Interviewer: One tryptophan stands out on this target, set in a helix with charged residues nearby. The target is a glutathione S-transferase N-terminal domain-containing protein from Pectobacterium odoriferum, and the binder is a 73-residue minibinder.

Target sequence: MPKILGRTSSFNVQKVLWLCDELAIPFHREDWGEGYKSPQSPEFLALNPNAMIPVIQDEDFVMWESNAIIRYLTNAKDGA

Starting binder: MENVKIISKEELEKVEKFLIEAIEKYGKGSEEDKKFDVEILKSMLESRSPLAQLILSNMYHAVKNKDPDYFQN

Predicted starting complex, target first:
């Protein structure tokens, strides 16, 4: 089950959450960003050196950039 | 979703125009990224799912309150 790193109040995070809901992709989410754990922390930078949310993580697979994540998820589901 | 608040069709059209303009004005990234974000917004509006409506309402209020972090990473 993929993990999504990012606060729900971010537009870019909301795009990914909406797509997961539309494609029925189950996920776990952790609060990161303004008001929560900092994307500047070493553990986040190890996943995304640009210190940007969202990040999707599933075991060894890691991807960042919300629109890249959306394109990836859409292609995996052969979506419209 | 247990949300009972449904945006009327007329309010939704106003919100759509307002948010498209906000993405173009305040959105991060290239022009291609902004165009993609507008496409996502339109898809949310077409789906009209409870989650999409909640997200659109949150976007509208974030832009009206001039929340600078909403469009950030």
């Amino acid at each position: 089950m993929p993990k999504i790193l990012g606060r729900t109040s971010s537009f870019n995070v909301q795009k990914v959450l909406w797509l997961c809901d539309e494609l029925a992709i189950p996920f776990h989410r952790e609060d990161w960003g303004e008001g929560y754990k900092s994307p500047q922390s070493p553990e986040f930078l190890a996943l995304n050196p640009n210190a940007m949310i969202p990040v999707i993580q599933d075991e060894d697979f890691v991807m960042w950039e919300s629109n890249a994540i959306i394109r990836y998820l859409t292609n995996a589901k052969d979506g419209a | 979703m247990e949300n009972v608040k449904i945006i009327s069709k007329e309010e939704l059209e106003k919100v759509e125009k307002f948010l498209i303009e906000a993405i173009e004005k305040y959105g991060k990234g290239s022009e291609e990224d902004k165009k993609f974000d507008v496409e996502i917004l339109k898809s949310m509006l077409e789906s009209r799912s409870p989650l999409a409506q909640l997200i659109l309402s949150n976007m509208y209020h974030a832009v009206k309150n001039k929340d600078p972090d909403y469009f950030q990473n």

What meets that tryptophan at the outset?

Designer: It is the target's W18, and the binder covers it with I40, S43 and M44 from helix 2 and I55 from helix 3. Nearby, binder D37 forms a salt bridge with target K15. Target F11 is the second greasy spot, touched by binder I23, M59, Y70 and F71. All of this is computed, not measured: the structures are models, and each change in binding is a structure prediction model's own rating of that variant's interface. Each trial starts from the baseline, the best design so far, and only a predicted improvement replaces it.

Interviewer: Trial 1 pairs D33T in helix 2 with F71M in the C-terminal loop. How does predicted affinity change?

Designer: Predicted affinity falls, so the baseline stays. M71 still touches target F11, as F71 did, but it has no aromatic ring to offer, which may be part of the cost. Residue 33 only grazes target N67 before and after. With two substitutions together, neither can be blamed alone.

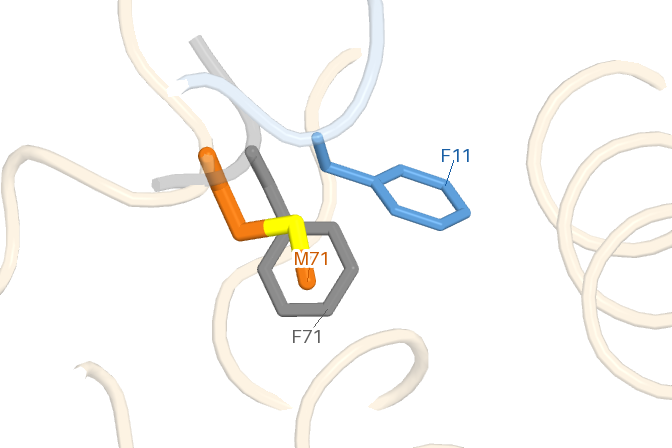
F71M beside the target's F11, with the old side chain in gray, the new one in orange and the target in blue. Here and below, any dashes link polar atoms that lie close in one sampled model; the text goes by what most predictions agree on, which may be fewer bonds.

Interviewer: Trial 2 is D37E in helix 2 with S49M in the loop before helix 3. Better or worse than the baseline?

Designer: Worse than the baseline, by prediction. D37 touches target F11 and bridges to K15; S49 sits lightly by W18, D21 and E22. In the variant the model can't settle on an interface, so there are no new contacts to read. Glutamate keeps the negative charge, so lost charge isn't the explanation; its extra length may fit poorly, but S49M could equally be at fault.

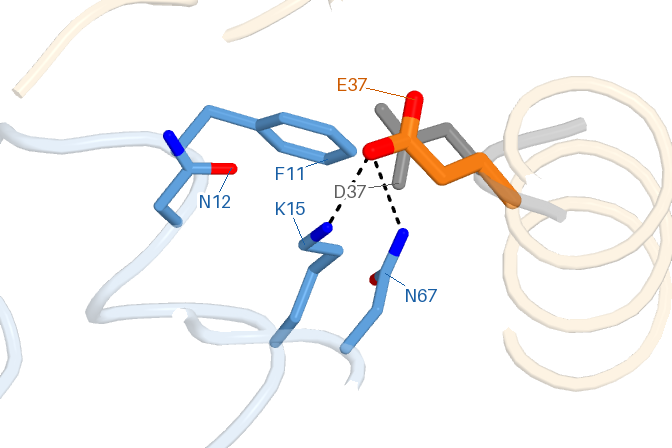
D37E, shown with target residues F11, N12, K15 and N67.

Interviewer: Trial 3 puts asparagine at two places facing the tryptophan: S43N in helix 2 and I55N in helix 3. What is that likely to do to binding?

Designer: Likely diminish it, the model suggests. N43 still touches W18, as S43 did. I55 covers both Q14 and W18 on the target, while N55 keeps only Q14. Swapping a greasy side chain for a polar one beside tryptophan is a plausible reason.

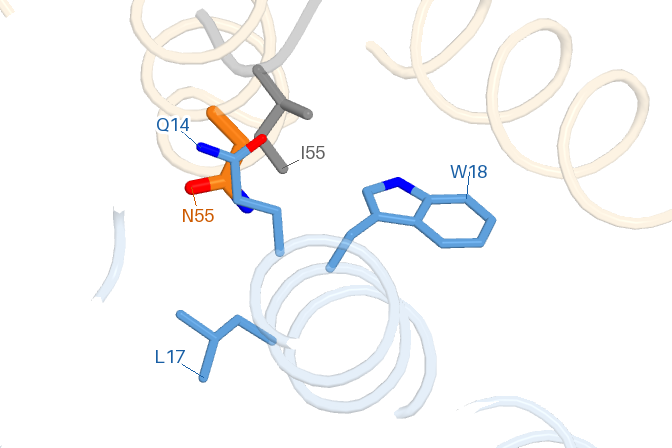
I55N, shown with target residues Q14, L17 and W18.

Interviewer: Trial 4 keeps I55N but pairs it with S43I. Does this variant gain or lose affinity?

Designer: It loses predicted affinity against the same baseline. I43 rests on W18, and N55 now hydrogen-bonds to the backbone of target Q14, yet N55 again misses W18. Binder M44 also lets go of K15. The new hydrogen bond apparently doesn't repay the lost greasy contact, though S43I may contribute.

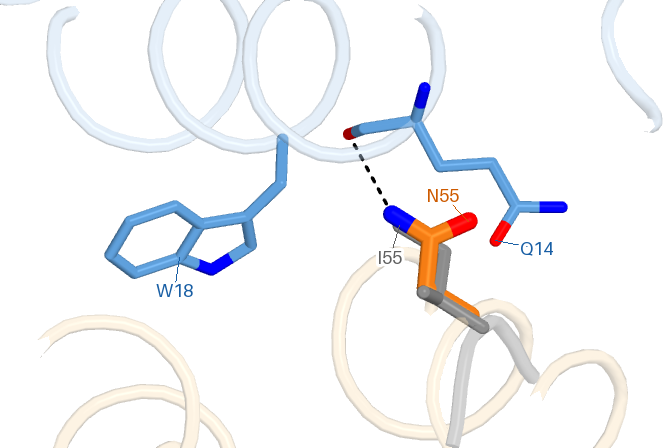
I55N in its pairing with S43I, shown with target residues Q14 and W18.

Interviewer: Trial 5 trims two side chains: L51S at helix 3 and Y70A in the C-terminal loop. What happens to predicted affinity?

Designer: Predicted affinity falls. S51 trades leucine's packing on target D21 for a hydrogen bond to it. A70 keeps the backbone pairing with F11, but the tyrosine's contacts with S9 and Q14 disappear, including a hydrogen bond to Q14. Losing that large side chain is a likely cost, though the pair doesn't isolate it.

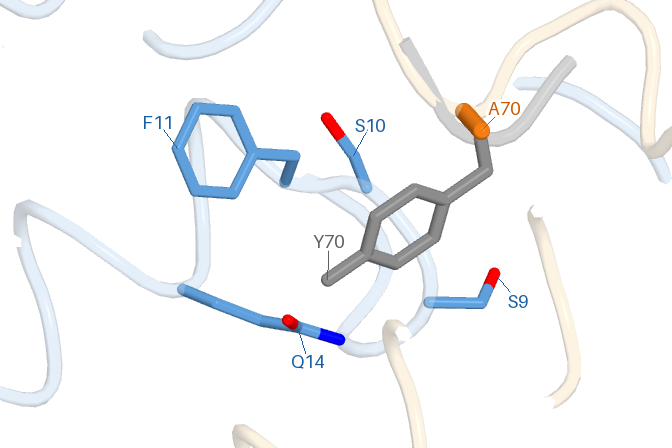
Y70A, shown with target residues S9, S10, F11 and Q14.

Interviewer: Trial 6 brings in two arginines, M44R in helix 2 and S47R in the loop after it. Better or worse than the baseline?

Designer: Far worse, by prediction, and the modelled interface is no longer reliable. M44 lies across K15 and W18, so R44 would set one positive charge near another, a likely problem. R47 would be near E22, an opposite charge, but that evidently doesn't rescue the pair.

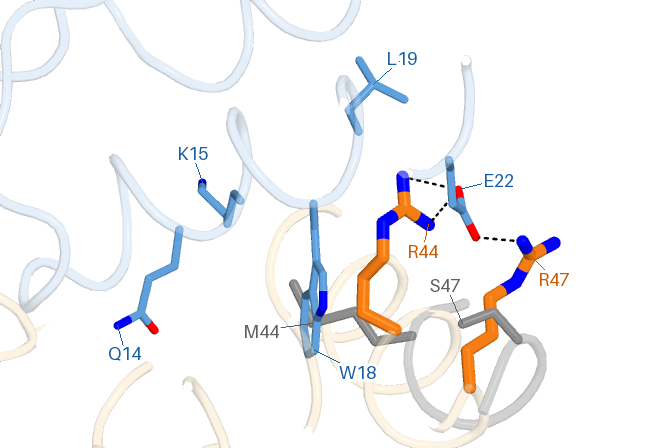
M44R and S47R, shown with target residues Q14, K15, W18, L19 and E22.

Interviewer: Trial 7 is gentler: S47A in the loop and A52V in helix 3. What is it likely to do?

Designer: Likely diminish binding, according to the model. A47 stays as lightly placed near W18 and E22 as S47 was, and V52 even gains contact with W18. The contacts don't explain the drop.

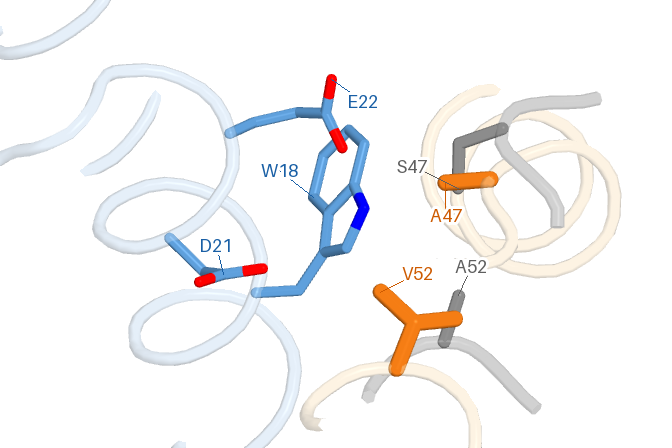
S47A and A52V, shown with target residues W18, D21 and E22.

Interviewer: Trial 8 is S49E in the loop with L51T at helix 3. Is affinity gained or lost?

Designer: It gains predicted affinity, and both substitutions join the baseline. T51 still packs on target D21 and adds a hydrogen bond to it, which may help. E49 now touches E22, a like charge, so that contact is an unlikely source of the gain. Y70 also reaches S10. The pair doesn't show which substitution matters.

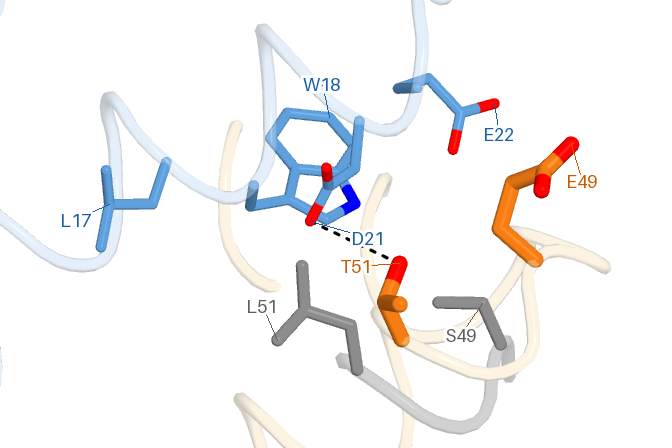
S49E and L51T, shown with target residues L17, W18, D21 and E22.

Interviewer: Working from that new baseline, trial 9 combines I23A in helix 1 with D33T in helix 2. How does predicted affinity respond?

Designer: Predicted affinity falls by a large margin, and no trustworthy interface remains. I23 packs on target F11, and alanine has much less greasy surface to offer there, a likely contributor. D33 only brushes N67.

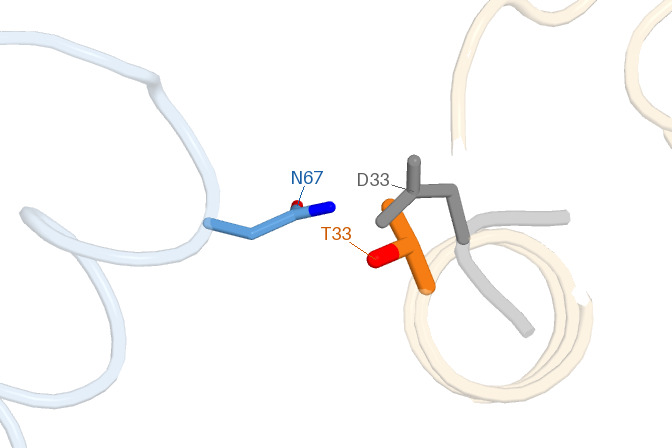
D33T, shown with target residue N67.

Interviewer: Trial 10 sets S47L in the loop beside I55G in helix 3. Better or worse?

Designer: Far worse than the baseline, by prediction, with the interface again unresolved. In the current baseline S47 hydrogen-bonds to target E22, which leucine's side chain can't do. Glycine also strips away the side chain that I55 lays on Q14 and W18. Either loss could matter.

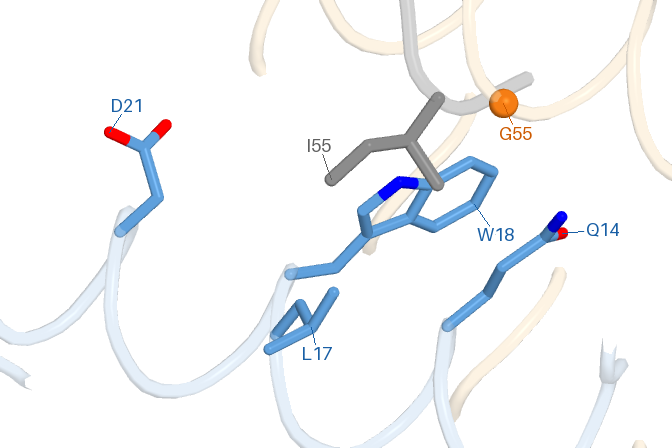
I55G, shown with target residues Q14, L17, W18 and D21.

Interviewer: Trial 11 is a single substitution, M44L in helix 2. What is it likely to do to binding?

Designer: Likely diminish it, and heavily, in the model's view. L44 stays on W18 but loses K15. Elsewhere, I23 leaves F11, and T51 gives up D21 for W18. Both side chains are greasy, so greasiness alone isn't enough; methionine's longer reach probably matters.

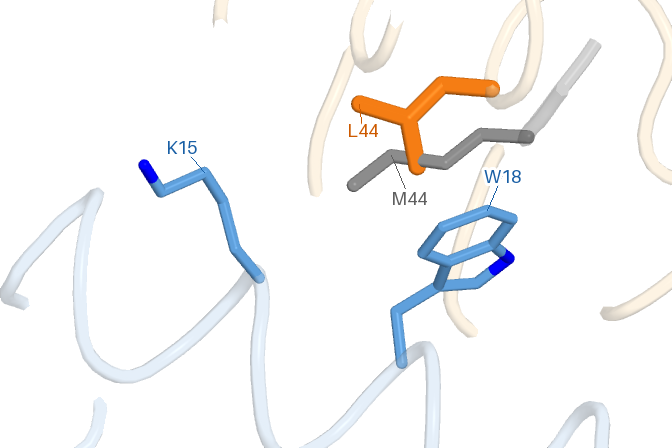
M44L, shown with target residues K15 and W18.

Interviewer: Trial 12 is I23L in helix 1 with D67A in the C-terminal loop. Gain or loss?

Designer: It loses a great deal of predicted affinity. L23 still packs on F11, while A67 gives up a faint contact with target S9. Binder D69 also moves off E34. None of that clearly accounts for so large a fall.

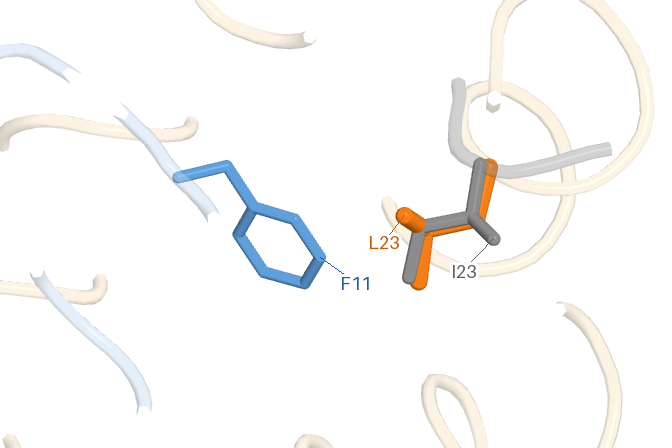
I23L, shown with target residue F11.

Interviewer: Trial 13 is N58H alone, in helix 3. How does predicted affinity change?

Designer: Predicted affinity rises, and H58 joins the baseline. N58 hardly meets Q14; H58 packs on S9 and hydrogen-bonds to Q14. The larger side chain, still polar, probably suits this polar spot. S47 also gains contact with W18.

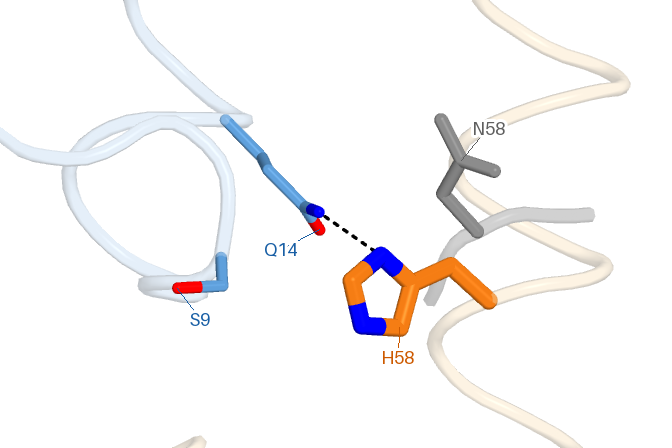
N58H, shown with target residues S9 and Q14.

Interviewer: Trial 14 goes back to helix 3 with I55T alone. Better or worse than this baseline?

Designer: Worse, by prediction. T55 keeps Q14 but loses W18, just as N55 did. This time nothing else is changed, so the fall belongs to this position, probably because threonine is smaller and more polar.

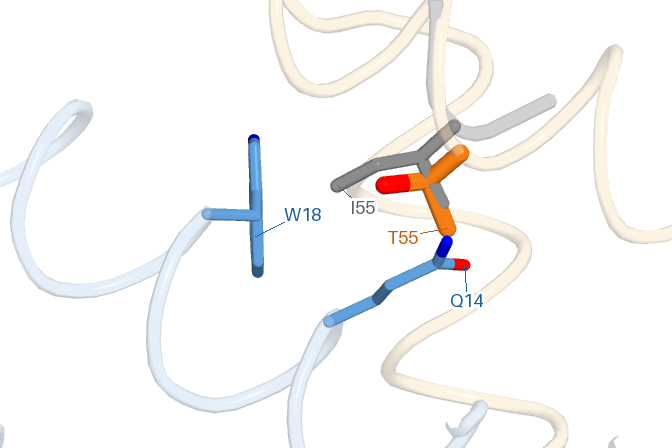
I55T, shown with target residues Q14 and W18.

Interviewer: Trial 15 joins I20K in helix 1 to Y70L in the C-terminal loop. What is the likely effect?

Designer: Likely a large loss of binding, the model indicates. Residue 20 has no steady target contact before or after. L70 keeps the backbone pairing and packing with F11, but loses S9 and the hydrogen bond to Q14, which leucine's side chain can't make.

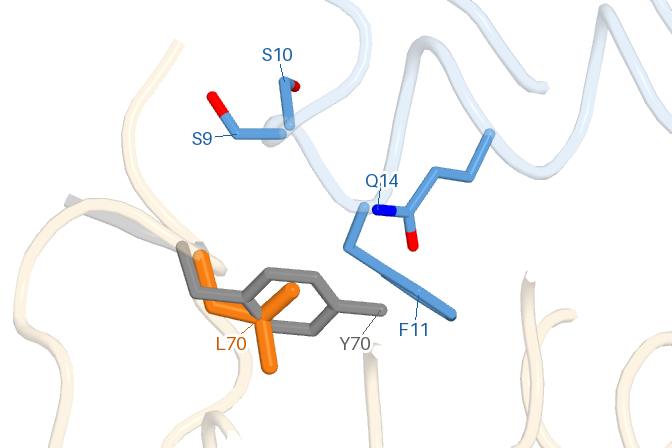
Y70L in its pairing with I20K, shown with target residues S9, S10, F11 and Q14.

Interviewer: Trial 16 tests Y70L on its own. Does it gain or lose affinity?

Designer: It loses predicted affinity, plainly but less than the pair did. The same S9 and Q14 contacts go, so tyrosine itself seems to matter. The deeper fall in the pair hints that I20K adds harm of its own, without touching the target.

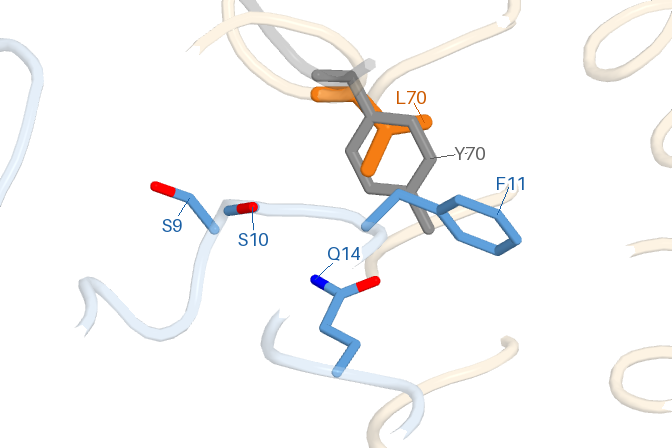
Y70L alone, shown with target residues S9, S10, F11 and Q14.

Interviewer: Trial 17 places D33P and D37N together in helix 2. What happens to predicted affinity?

Designer: Predicted affinity falls sharply, and the model finds no dependable interface. D37 bridges to K15 and hydrogen-bonds to N67; neutral asparagine can't keep the salt bridge. Proline also tends to disrupt helices, so the blame is shared.

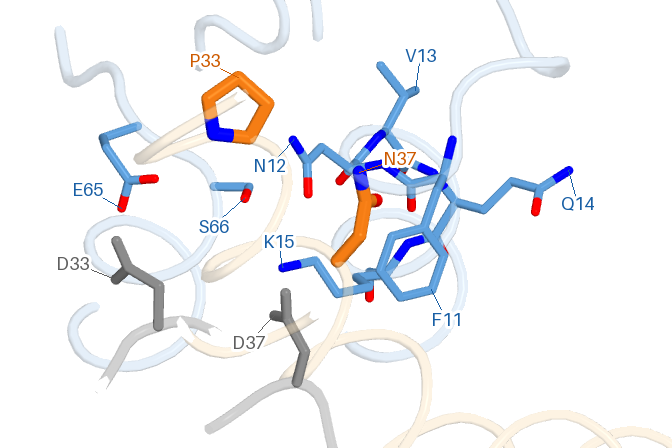
D33P and D37N laid onto the earlier design's pose, with target residues including F11, K15 and E65.

Interviewer: Trial 18 changes two glutamates, E24L in helix 1 and E46K in helix 2. Better or worse?

Designer: Better than the baseline, by prediction, so L24 and K46 are carried forward. Neither position touches the target, before or after. Elsewhere, M1 meets Q14, and N73's side chain now hydrogen-bonds to the backbone of A51 and I53. How the substitutions would cause that isn't clear from the contacts.

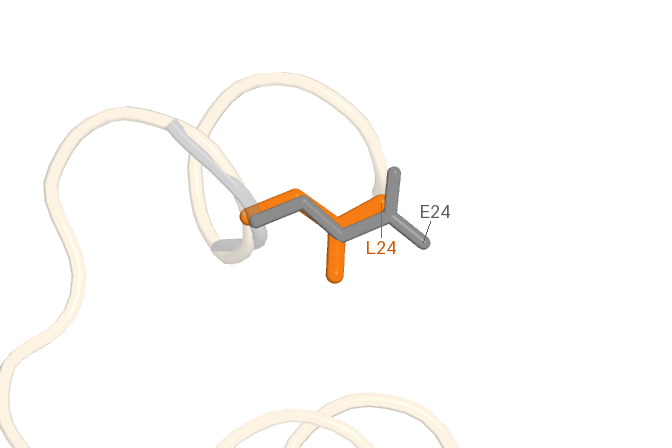
E24L, with no target residue close enough to be drawn.

Interviewer: Trial 19 is M44E in helix 2 with F71Y in the C-terminal loop. What is it likely to do?

Designer: Likely diminish binding severely, the model suggests, leaving no clear interface. E44 could attract K15, but it would also put a charge against W18 where M44 offers a greasy surface. Y71 keeps an aromatic ring, so ring loss can't explain this result.

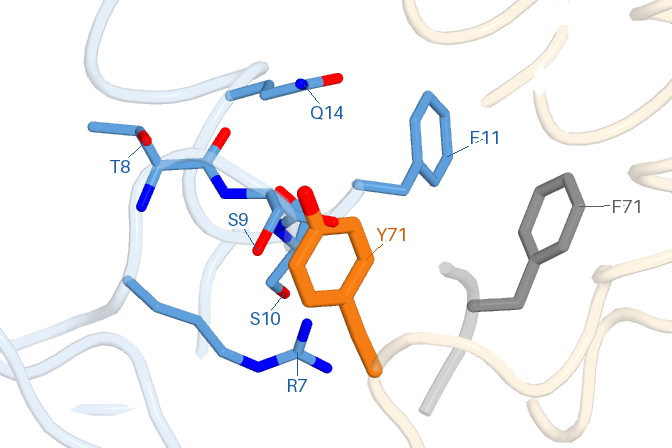
F71Y laid onto the earlier design's pose, with target residues including R7, F11 and Q14.

Interviewer: Which design stands at the end?

Designer: The baseline from trial 18, predicted to bind far better than the start. It carries E24L, E46K, S49E, L51T and N58H.

Final binder: MENVKIISKEELEKVEKFLIEAILKYGKGSEEDKKFDVEILKSMLKSREPTAQLILSHMYHAVKNKDPDYFQN

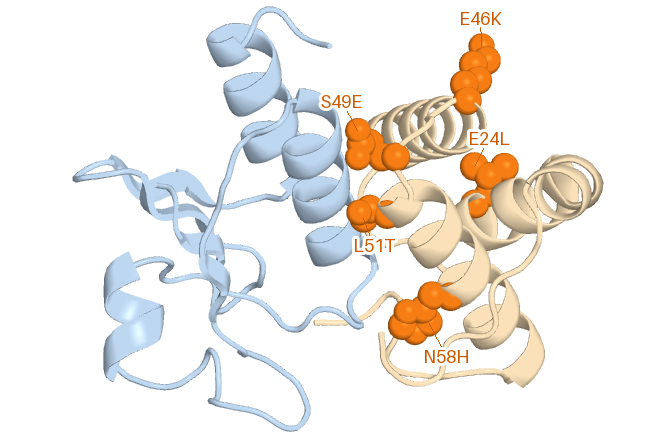
The whole final complex, target in pale blue and binder in pale orange, with the side chains that differ from the start as orange spheres.

Interviewer: So what does this target want from a binder?

Designer: The predictions favor greasy cover over W18, with methionine at 44 and isoleucine at 55. Leucine at 44 and threonine at 55 each lose ground alone, and charged or smaller replacements there also appear in losing pairs. For F11, they favor isoleucine at 23 and phenylalanine at 71, though every alternative was tried in a pair. Tyrosine at 70 serves F11 and Q14 together, and leucine alone is predicted to be worse.

Around the greasy spots, polar partners matter. Histidine at 58 suits S9 and Q14. Aspartate at 37 faces K15, and both glutamate and asparagine appear only in losing pairs. Threonine at 51 can bond to D21, but its gain came alongside E49, whose closeness to E22 remains a doubt. Serine at 47 looks worth keeping, again on paired evidence.

The things to avoid are polar swaps at 55, shortened side chains at 70 and any casual change at 44. Positions away from the target deserve attention too, since E24L with E46K is predicted to help without touching it. Whether any of these designs truly binds is unknown.